Interviewer: What surface of the target does the binder cover?

Designer: A patch of neighbouring helices and a connecting loop near the N-terminus of a LysR family transcriptional regulator from Streptococcus parasuis. All structures and binding effects here are computed; no binder has been made or measured.

Interviewer: The target sequence is: MLQLQQLEQLIAFADQGTLSKAAEVLLISQPSLTRNMQSLEDDLGVQLFQRSKNKLILTETGKYTVQQARNGNLATHSRQSDKDKVHCSKRLGRL

The starting antibody Fv is: VH: EVQLVESGGGLVQPGGSLRLSCAASGFDFDDYGMNWVRQAPGKGLEWVGFIRTKALSETTEYSTSVKGRFTISRDNSKNTLYLQMNSLRAEDTAVYYCARNDYKHGKMFWGQGTLVTVSS VL: DIQMTQSPSSLSASVGDRVTITCRASSSVFELHWYQQKPGKAPKLLIYDIDKLESGVPSRFSGSGSGTDYTLTISSLQPEDFATYYCQQGSGLTITFGQGTKLEIK

This is the structural model for those sequences.
């Protein structure tokens, strides 16, 4: 089940460009942010991040996921059923 | 050696104001977000607020108990964190700690605190 | 805000005992730290980020947990361990502490 905080953290990474800056904006540690982003990947069943020249960047699926999260198109536990969670994962998988 | 030394505590009447300072040394102050945390006598720890680095425009966050009355600021040229406390109430009586947050490692380093007593 | 509830609020134990203190969050948290505080002193970090031991802290201290449930364990209580213990959470834009657990030596 997706949590609203995980989606907000993904958006913060996209906005700030690095885990370090996103972590400071969010008032959590970088290791915690990294674990949350791994948990989000596991929940969605997709790869959101990749390494490029020792930098962490979004994959194309990651960019699409950020776009959908900003638009409110992803299910969250507090607002969505398990059906909506499955639907979200299938859409992201097509990328 | 990392050091945080709070000062400016004292006795103040309800409705009054007080400004606390936290002098930092032994690290690059500009690179760290800074917290204020307080502890009323015989009570637990309460987070007061936070100020981000210059790279993040020194934006602030506050607990609901102090929002609108307290203001956190920093002077990076003096390696000093400030807490401006206005409209003080008896429940603001506490030891006030400044604390450095290391977001890369998730550690908080604490000063020794300064006592603020709000009493008639 | 995420509420942190520590259990027990106080306890008495003997030197050599194994002591467990729990911290429960009202919703999932992403990091959790443990502090020791003795009267008249600033809090001292023991465990950061759930299970990582701070430098200079004896190995009898350990942390564990995930989601909403976290524990601090002292495997063999020593006389210098009587103190109040606090958990601290970070979950984005707020920082909160548990209400504390006072550990007294019998």
């Amino acid at each position: 089940m997706l949590q609203l905080q995980q989606l907000e953290q993904l958006i913060a990474f996209a906005d700030q460009g690095t885990l370090s800056k996103a972590a400071e904006v969010l008032l959590i540690s970088q290791p915690s942010l990294t674990r949350n982003m791994q948990s989000l990947e596991d929940d969605l069943g997709v790869q959101l991040f990749q390494r490029s020249k020792n930098k962490l960047i979004l994959t194309e699926t990651g960019k699409y996921t950020v776009q959908q999260a900003r638009n409110g198109n992803l299910a969250t536990h507090s607002r969505q059923s398990d059906k909506d969670k499955v639907h979200c994962s299938k859409r992201l998988g097509r990328l | 050696e990392v050091q945080l030394v709070e000062s400016g505590g004292g006795l103040v009447q309800p409705g009054g104001s007080l400004r606390l300072s936290c002098a930092a040394s032994g690290f690059d102050f500009d690179d760290y977000g800074m917290n204020w945390v307080r502890q009323a006598p015989g009570k637990g720890l309460e987070w007061v607020g936070f100020i981000r680095t210059k790279a993040l425009s020194e934006t602030t966050e506050y607990s609901t108990s102090v929002k609108g009355r307290f203001t956190i600021s920093r002077d990076n040229s003096k390696n000093t964190l400030y807490l401006q406390m206005n409209s003080l109430r008896a429940e603001d009586t506490a030891v006030y700690y400044c604390a450095r947050n290391d977001y890369k490692h998730g550690k908080m380093f604490w000063g020794q605190g300064t006592l603020v007593t709000v009493s008639s | 805000d995420i509420q942190m509830t520590q259990s027990p609020s106080s306890l008495s134990a003997s030197v050599g005992d194994r002591v467990t203190i729990t911290c429960r969050a009202s919703s999932s948290v992403f990091e959790l730290h443990w502090y020791q505080q003795k009267p008249g002193k600033a809090p001292k970090l023991l465990i950061y980020d759930i299970d990582k031991l701070e430098s200079g802290v004896p190995s009898r201290f350990s942390g564990s947990g995930s989601g909403t449930d976290y524990t601090l364990t002292i495997s063999s209580l020593q006389p210098e361990d009587f103190a109040t213990y606090y958990c601290q959470q970070g979950s984005g834009l707020t920082i909160t502490f548990g209400q504390g657990t006072k550990l007294e030596i019998k």

Designer: Numbering is sequential along each chain. Binder residues are marked VH or VL; unmarked ones are the target's. The starting design, our first lead, has no reliably predicted pose, so its contacts are unknown.

Interviewer: Should I prioritize the mutant with VL S28M and G90N?

Designer: No, predicted binding falls. Its placement is also uncertain, so contacts cannot explain why.

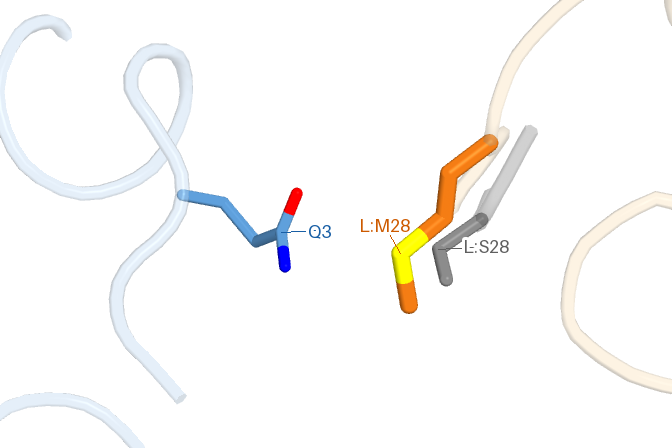
VL S28M near target Gln3, with the old side chain gray, the new one orange and target residues blue. Here and below, any dashes link polar atoms that lie close in one sampled model; a bond that most other predictions lack is treated as absent in the text.

Interviewer: Is VH Y103Q with VL S91G, in the two CDR3 loops, better, worse or the same?

Designer: About the same, by prediction. VH Gln103 grazes Ile28 and the VL Gly91 backbone hydrogen-bonds to Gln9, but neither replacement is kept.

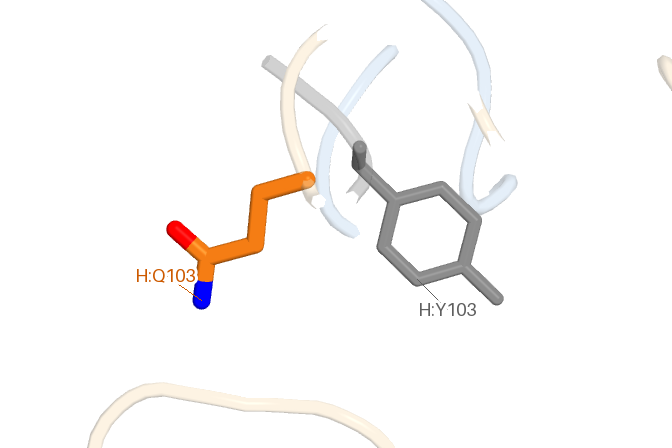
VH Y103Q, with no target residue close enough to draw.

Interviewer: Will the target be bound less tightly after VH G106L with VL E31I and G92E?

Designer: Yes, less tightly in the model, with no dependable pose to interpret.

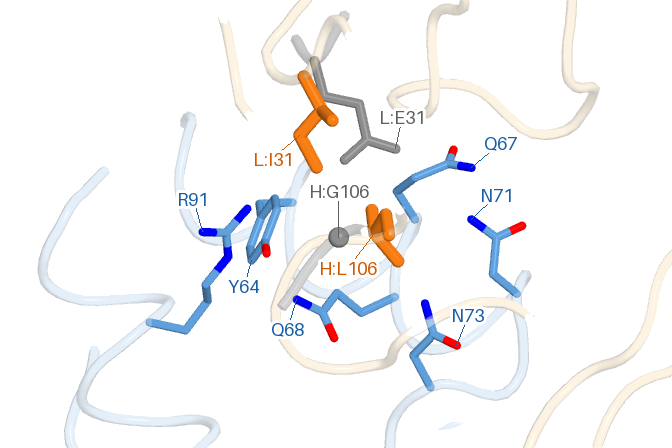
VL E31I and VH G106L, with target Tyr64, Gln67, Gln68 and Arg91.

Interviewer: Is complex formation favoured by VH L56Y with VL F30Y and D49W?

Designer: It is predicted to be disfavoured. These large aromatic replacements leave the binder without a settled position.

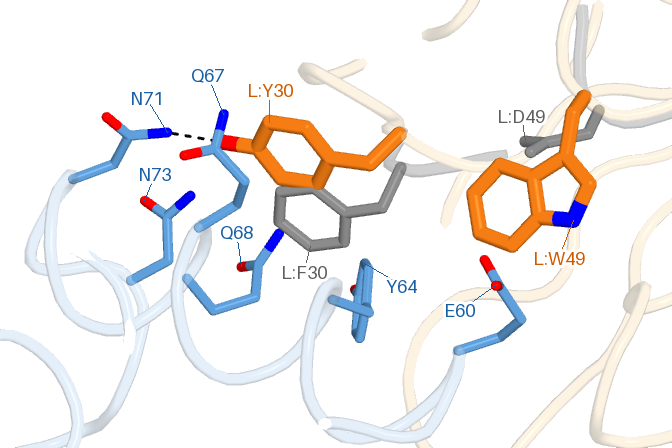
VL F30Y and D49W, with target Glu60, Tyr64, Gln67 and Gln68.

Interviewer: Does VH Y103G with VL F30D, removing two aromatic rings, deserve priority?

Designer: No, expected binding drops, and the pose remains unresolved.

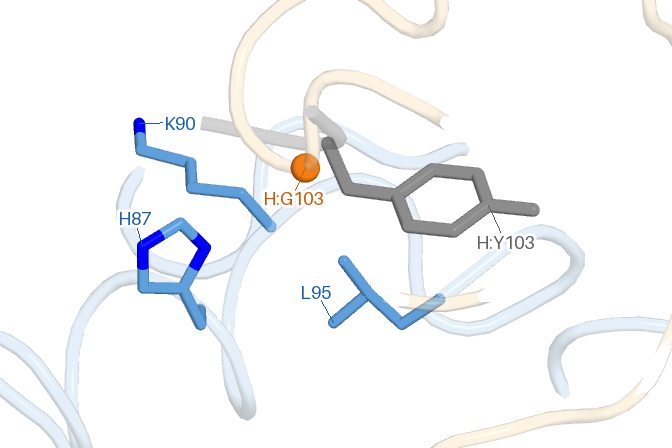
VH Y103G, with target His87, Lys90 and Leu95.

Interviewer: How does VH F50K with VL D49V and L93N compare?

Designer: It is predicted to be worse, again without trustworthy contacts.

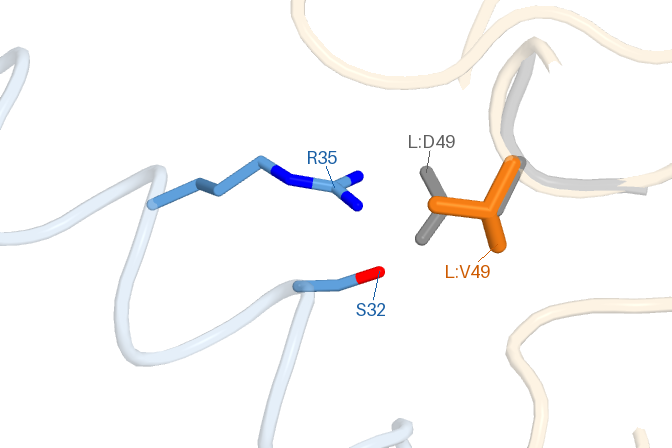
VL D49V, with target Ser32 and Arg35.

Interviewer: Does binding weaken with VL F30D and G92L?

Designer: Yes, in the prediction. With placement uncertain, I cannot separate their effects.

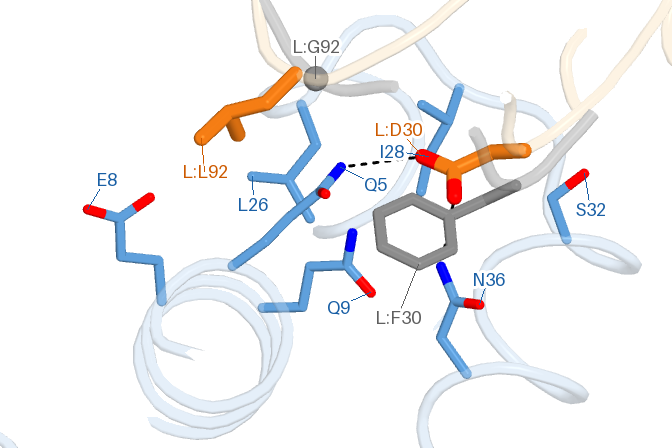
VL F30D and G92L, with target Gln5, Glu8, Gln9, Leu26 and Ile28.

Interviewer: Do VL F30D and L93H favour or disfavour the complex?

Designer: Neither; computed binding hardly moves, and no clear pose emerges.

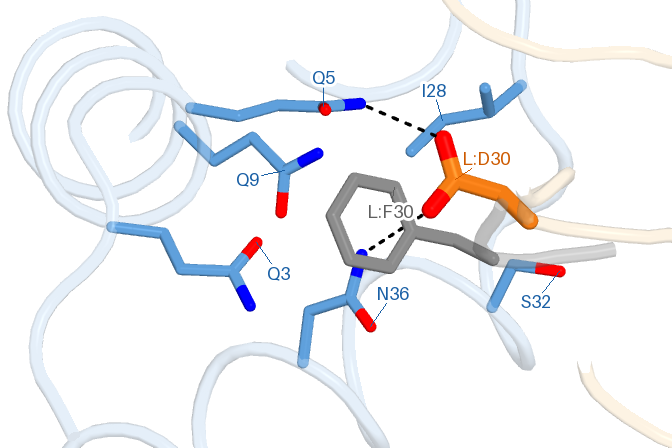
VL F30D, with target Gln5, Gln9, Ile28 and Asn36.

Interviewer: Should I prioritize VH G33R with VL D49E and S91G?

Designer: No, predicted binding falls, with no reliable structure to say why. The starting design remains the current lead.

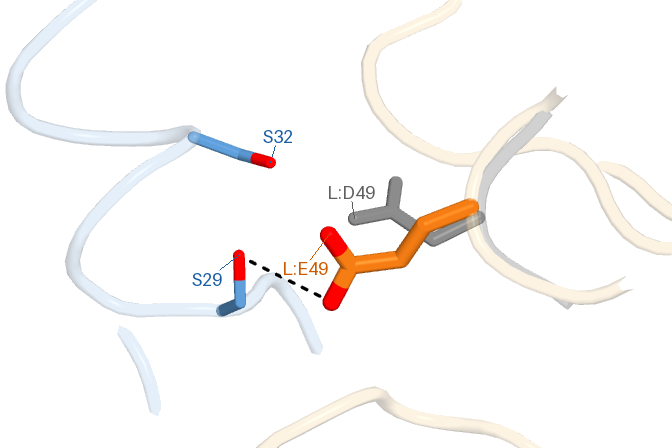
VL D49E, with target Ser29 and Ser32.

Interviewer: Is VL G90N with G92L, replacing two CDR-L3 glycines, better, worse or the same?

Designer: Better, by prediction, and it becomes the current lead. VL Asn90 hydrogen-bonds to the Leu27 backbone and rests against Ile28. VL Leu92 lies against Gln5, Glu8, Gln9, Leu26 and Ile28. Leucine probably covers hydrophobic surface that glycine cannot, and losing glycines may stiffen the loop. Yet each replacement appeared earlier in a losing mutant with a different partner, so the credit belongs to the pair.

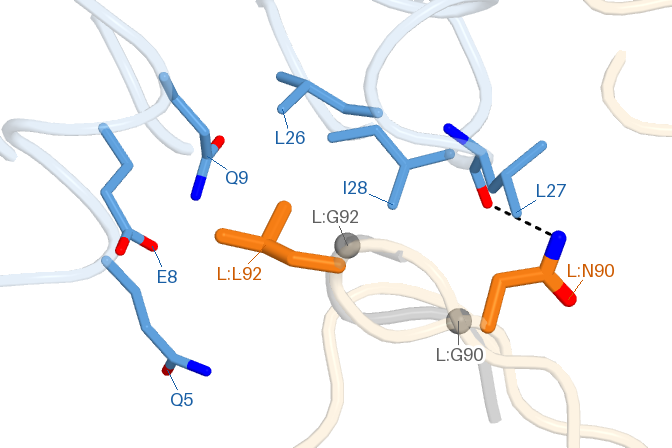
VL G92L and G90N, with target Gln5, Glu8, Gln9, Leu26, Leu27 and Ile28.

Interviewer: Next come VH Y103Q and VL L93R. VH Tyr103 touches Glu24 and Leu27, VL Leu93 touches Leu26, and they form backbone hydrogen bonds with Gln30 and Leu26 respectively. Is the target bound less tightly?

Designer: No, far more tightly in the model, making this the current lead. Both backbone bonds survive. VH Gln103 contacts Ala23 and Glu24 and hydrogen-bonds to the backbone of Ala23 and Ile28. VL Arg93 still leans on Leu26 and adds a salt bridge to Glu8. An amide suits exposed backbone and arginine complements the acid, so either could contribute. VH Y103Q brought no gain in its earlier pairing, suggesting that context matters.

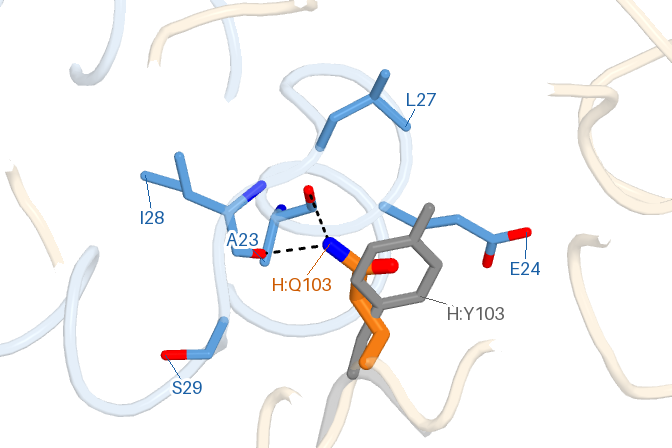
VH Y103Q, with target Ala23, Glu24, Leu27, Ile28 and Ser29.

Interviewer: Consider VH L56Q with VL E31N. VH Leu56 sits against Glu24 and Val25; VL Glu31 touches Ile28 and hydrogen-bonds to Ser29's side chain and backbone. Is the complex favoured?

Designer: It is strongly disfavoured in the prediction, and the pose becomes unreliable. Glutamine may suit Val25 poorly, or the shorter, neutral asparagine may fail to hold Ser29.

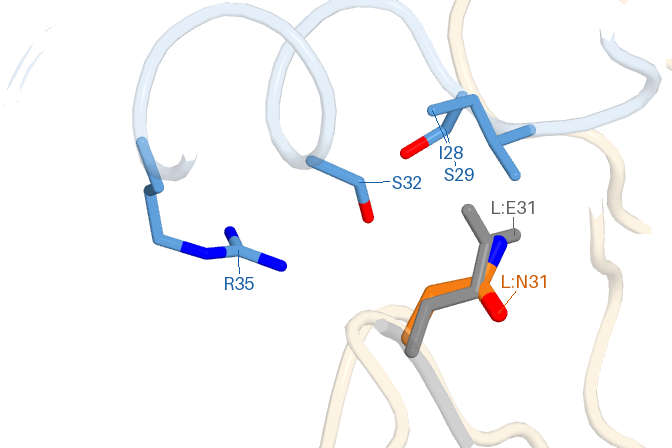
VL E31N, with target Ile28, Ser29, Ser32 and Arg35.

Interviewer: What about VH K104H with VL E31S? VH Lys104 only brushes Gln30 and Pro31, while VL Glu31 has those Ser29 bonds. Is it a priority?

Designer: No, predicted binding falls sharply and the pose is again uncertain. Both this mutant and the previous one remove VL Glu31, which suggests its reach and charge matter, though neither isolates it.

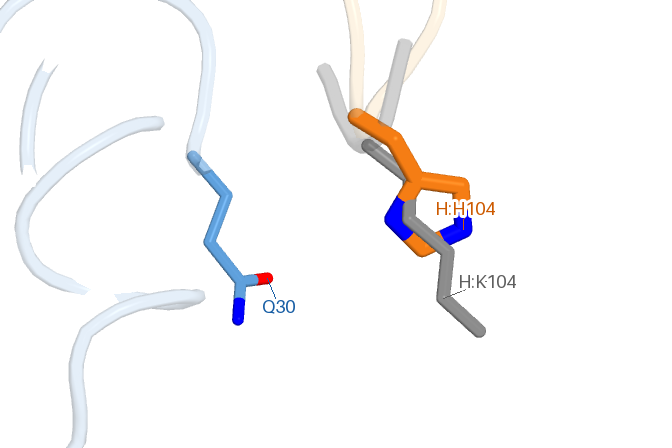
VH K104H, with target Gln30.

Interviewer: Now VH G33H and F50L. VH Gly33 scarcely reaches Glu24, and VH Phe50 lies on Leu27. How does this compare with the current lead?

Designer: It is predicted to be worse. VH His33 hydrogen-bonds to the Glu24 backbone, VH Leu50 still meets Leu27, and VL Phe30 gains packing on Arg35 and Ser39. But VH Trp47 loses Leu27, and the backbone bonds from VH Thr53 to Glu24 and VH Gln103 to Gln30 disappear. The binder seems to shift, giving up more than it gains.

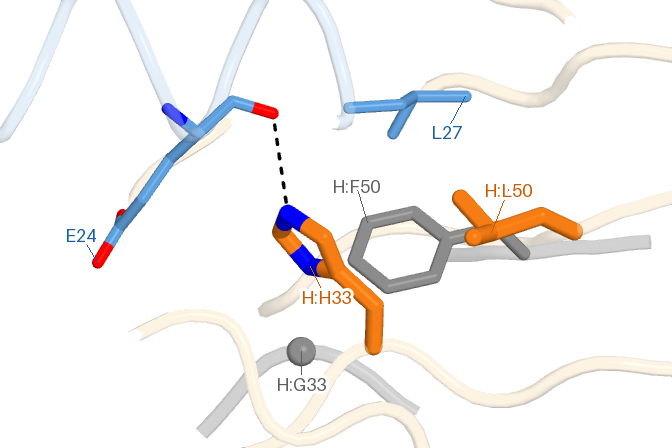
VH F50L and G33H, with target Glu24 and Leu27.

Interviewer: Take VH G33L, L56I and H105T. VH Gly33 is just within reach of Glu24, VH Leu56 covers Glu24 and Val25, and VH His105 skims Ser29. Does binding loosen?

Designer: No, it is predicted to tighten, and all three join the current lead. VH Leu33 packs against Glu24, VH Ile56 extends its coverage to Lys21, and VH Thr105 stays peripheral. VL Ile95 picks up Leu27 as VH Glu61 leaves it, while VL Glu31 and Asn90 lose their packing on Ile28. Better coverage of the helix probably helps, since even glutamate and lysine have nonpolar stems, but no single replacement can be credited.

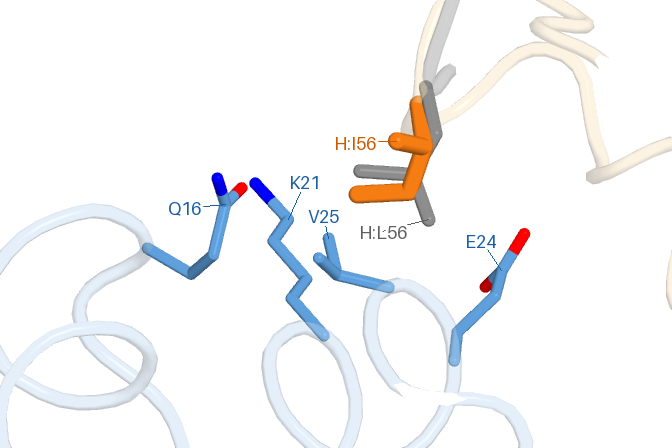
VH L56I, with target Gln16, Lys21, Glu24 and Val25.

Interviewer: Then VH N101R with VL L92G. VH Asn101 lightly touches Leu27; VL Leu92 spans Gln5, Glu8, Gln9, Leu26 and Ile28. Favoured or disfavoured?

Designer: Heavily disfavoured, by prediction. VL Gly92 retains only a slight touch on Leu26. VH Arg101 presses on Leu27 and Ile28, while VH Leu33 moves from Glu24 to Leu27, VH Trp47 loses Leu27, and VH Gln103 loses its Gln30 bond. The missing leucine, a bulky charge beside hydrophobic residues, or both could be responsible.

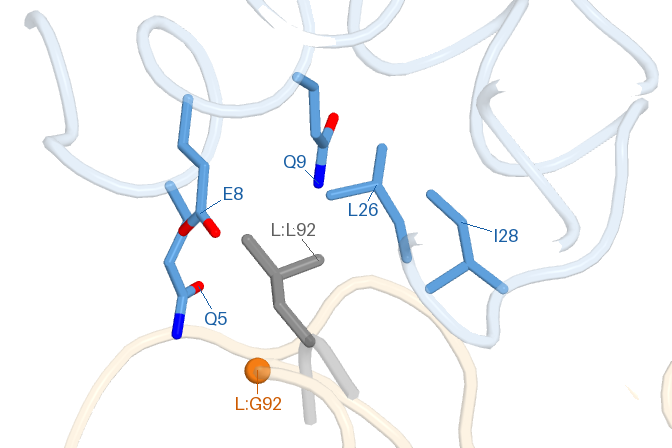
VL L92G, with target Gln5, Glu8, Gln9, Leu26 and Ile28.

Interviewer: Should I prioritize VL F30S, R93S and T94R? VL Phe30 contacts Gln5 and Asn36, with its backbone bonded to Arg35. VL Arg93 engages Glu8 and Leu26, and VL Thr94 grazes Leu27.

Designer: There is no particular reason to; predicted binding is about unchanged. VL Ser30 keeps the Arg35 bond, touches Ile28 and hydrogen-bonds to Gln5, Gln9 and Asn36. VL Ser93 gives up the salt bridge, keeps the Leu26 backbone bond and adds one to the Val25 backbone. VL Arg94 makes little contact, and VL Leu92 slips off Gln9, Leu26 and Ile28. New hydrogen bonds plausibly offset the losses. The current lead stays.

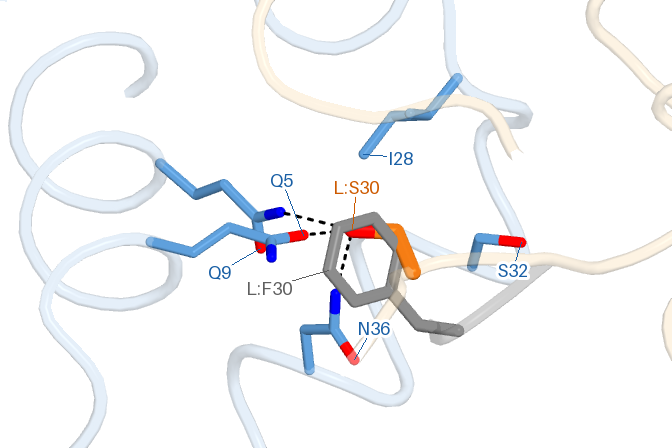
VL F30S, with target Gln5, Gln9, Ile28, Ser32 and Asn36.

Interviewer: And VL F30S with R93S alone, replacing those same contacts: better, worse or the same?

Designer: About the same in the model, so it is not kept. The serines bond as before and VL Leu92 loses the same packing. VL T94R therefore seems to matter little, and the Glu8 salt bridge appears dispensable in this combination.

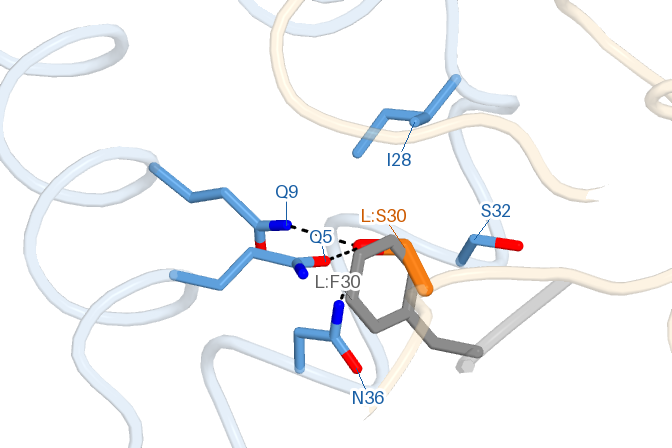
VL F30S, with target Gln5, Gln9, Ile28, Ser32 and Asn36.

Interviewer: Which design is best overall?

Designer: The one with VH G33L, L56I, Y103Q and H105T and VL G90N, G92L and L93R. Its modelled interface is confident and its predicted binding far better than at the start.

Its sequence is: VH: EVQLVESGGGLVQPGGSLRLSCAASGFDFDDYLMNWVRQAPGKGLEWVGFIRTKAISETTEYSTSVKGRFTISRDNSKNTLYLQMNSLRAEDTAVYYCARNDQKTGKMFWGQGTLVTVSS VL: DIQMTQSPSSLSASVGDRVTITCRASSSVFELHWYQQKPGKAPKLLIYDIDKLESGVPSRFSGSGSGTDYTLTISSLQPEDFATYYCQQNSLRTITFGQGTKLEIK

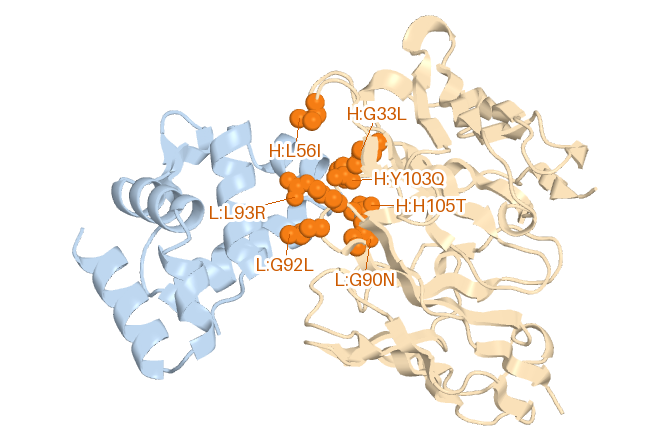
The final complex, with the target pale blue, the binder pale orange and side chains that differ from the start as orange spheres.

Interviewer: What does this target want from a binder?

Designer: The predictions favour a grip on the stretch from Ala23 to Gln30, combining nonpolar cover with hydrogen bonds to its backbone. VH Trp47, VH Phe50 and VL Ile95 surround Leu27, while VL Leu92 covers Leu26, Ile28 and the neighbouring helix. Aliphatic side chains at VH 33 and 56 suit the surface around Glu24, where VH Arg52 and Thr53 supply hydrogen bonds.

Amides at VH 103 and VL 90 suit the exposed backbone, and glutamate at VL 31 suits Ser29. VL Asp49 pairs with Arg35 and VL Arg93 with Glu8, although serines at VL 30 and 93 together do about as well as the lead's residues.

The predictions argue against mutants that shorten VL Glu31, strip VL 92 to glycine, put arginine at VH 101 or disturb the aromatic packing on Leu27. Each warning comes from combined replacements, so the individual causes remain inferences.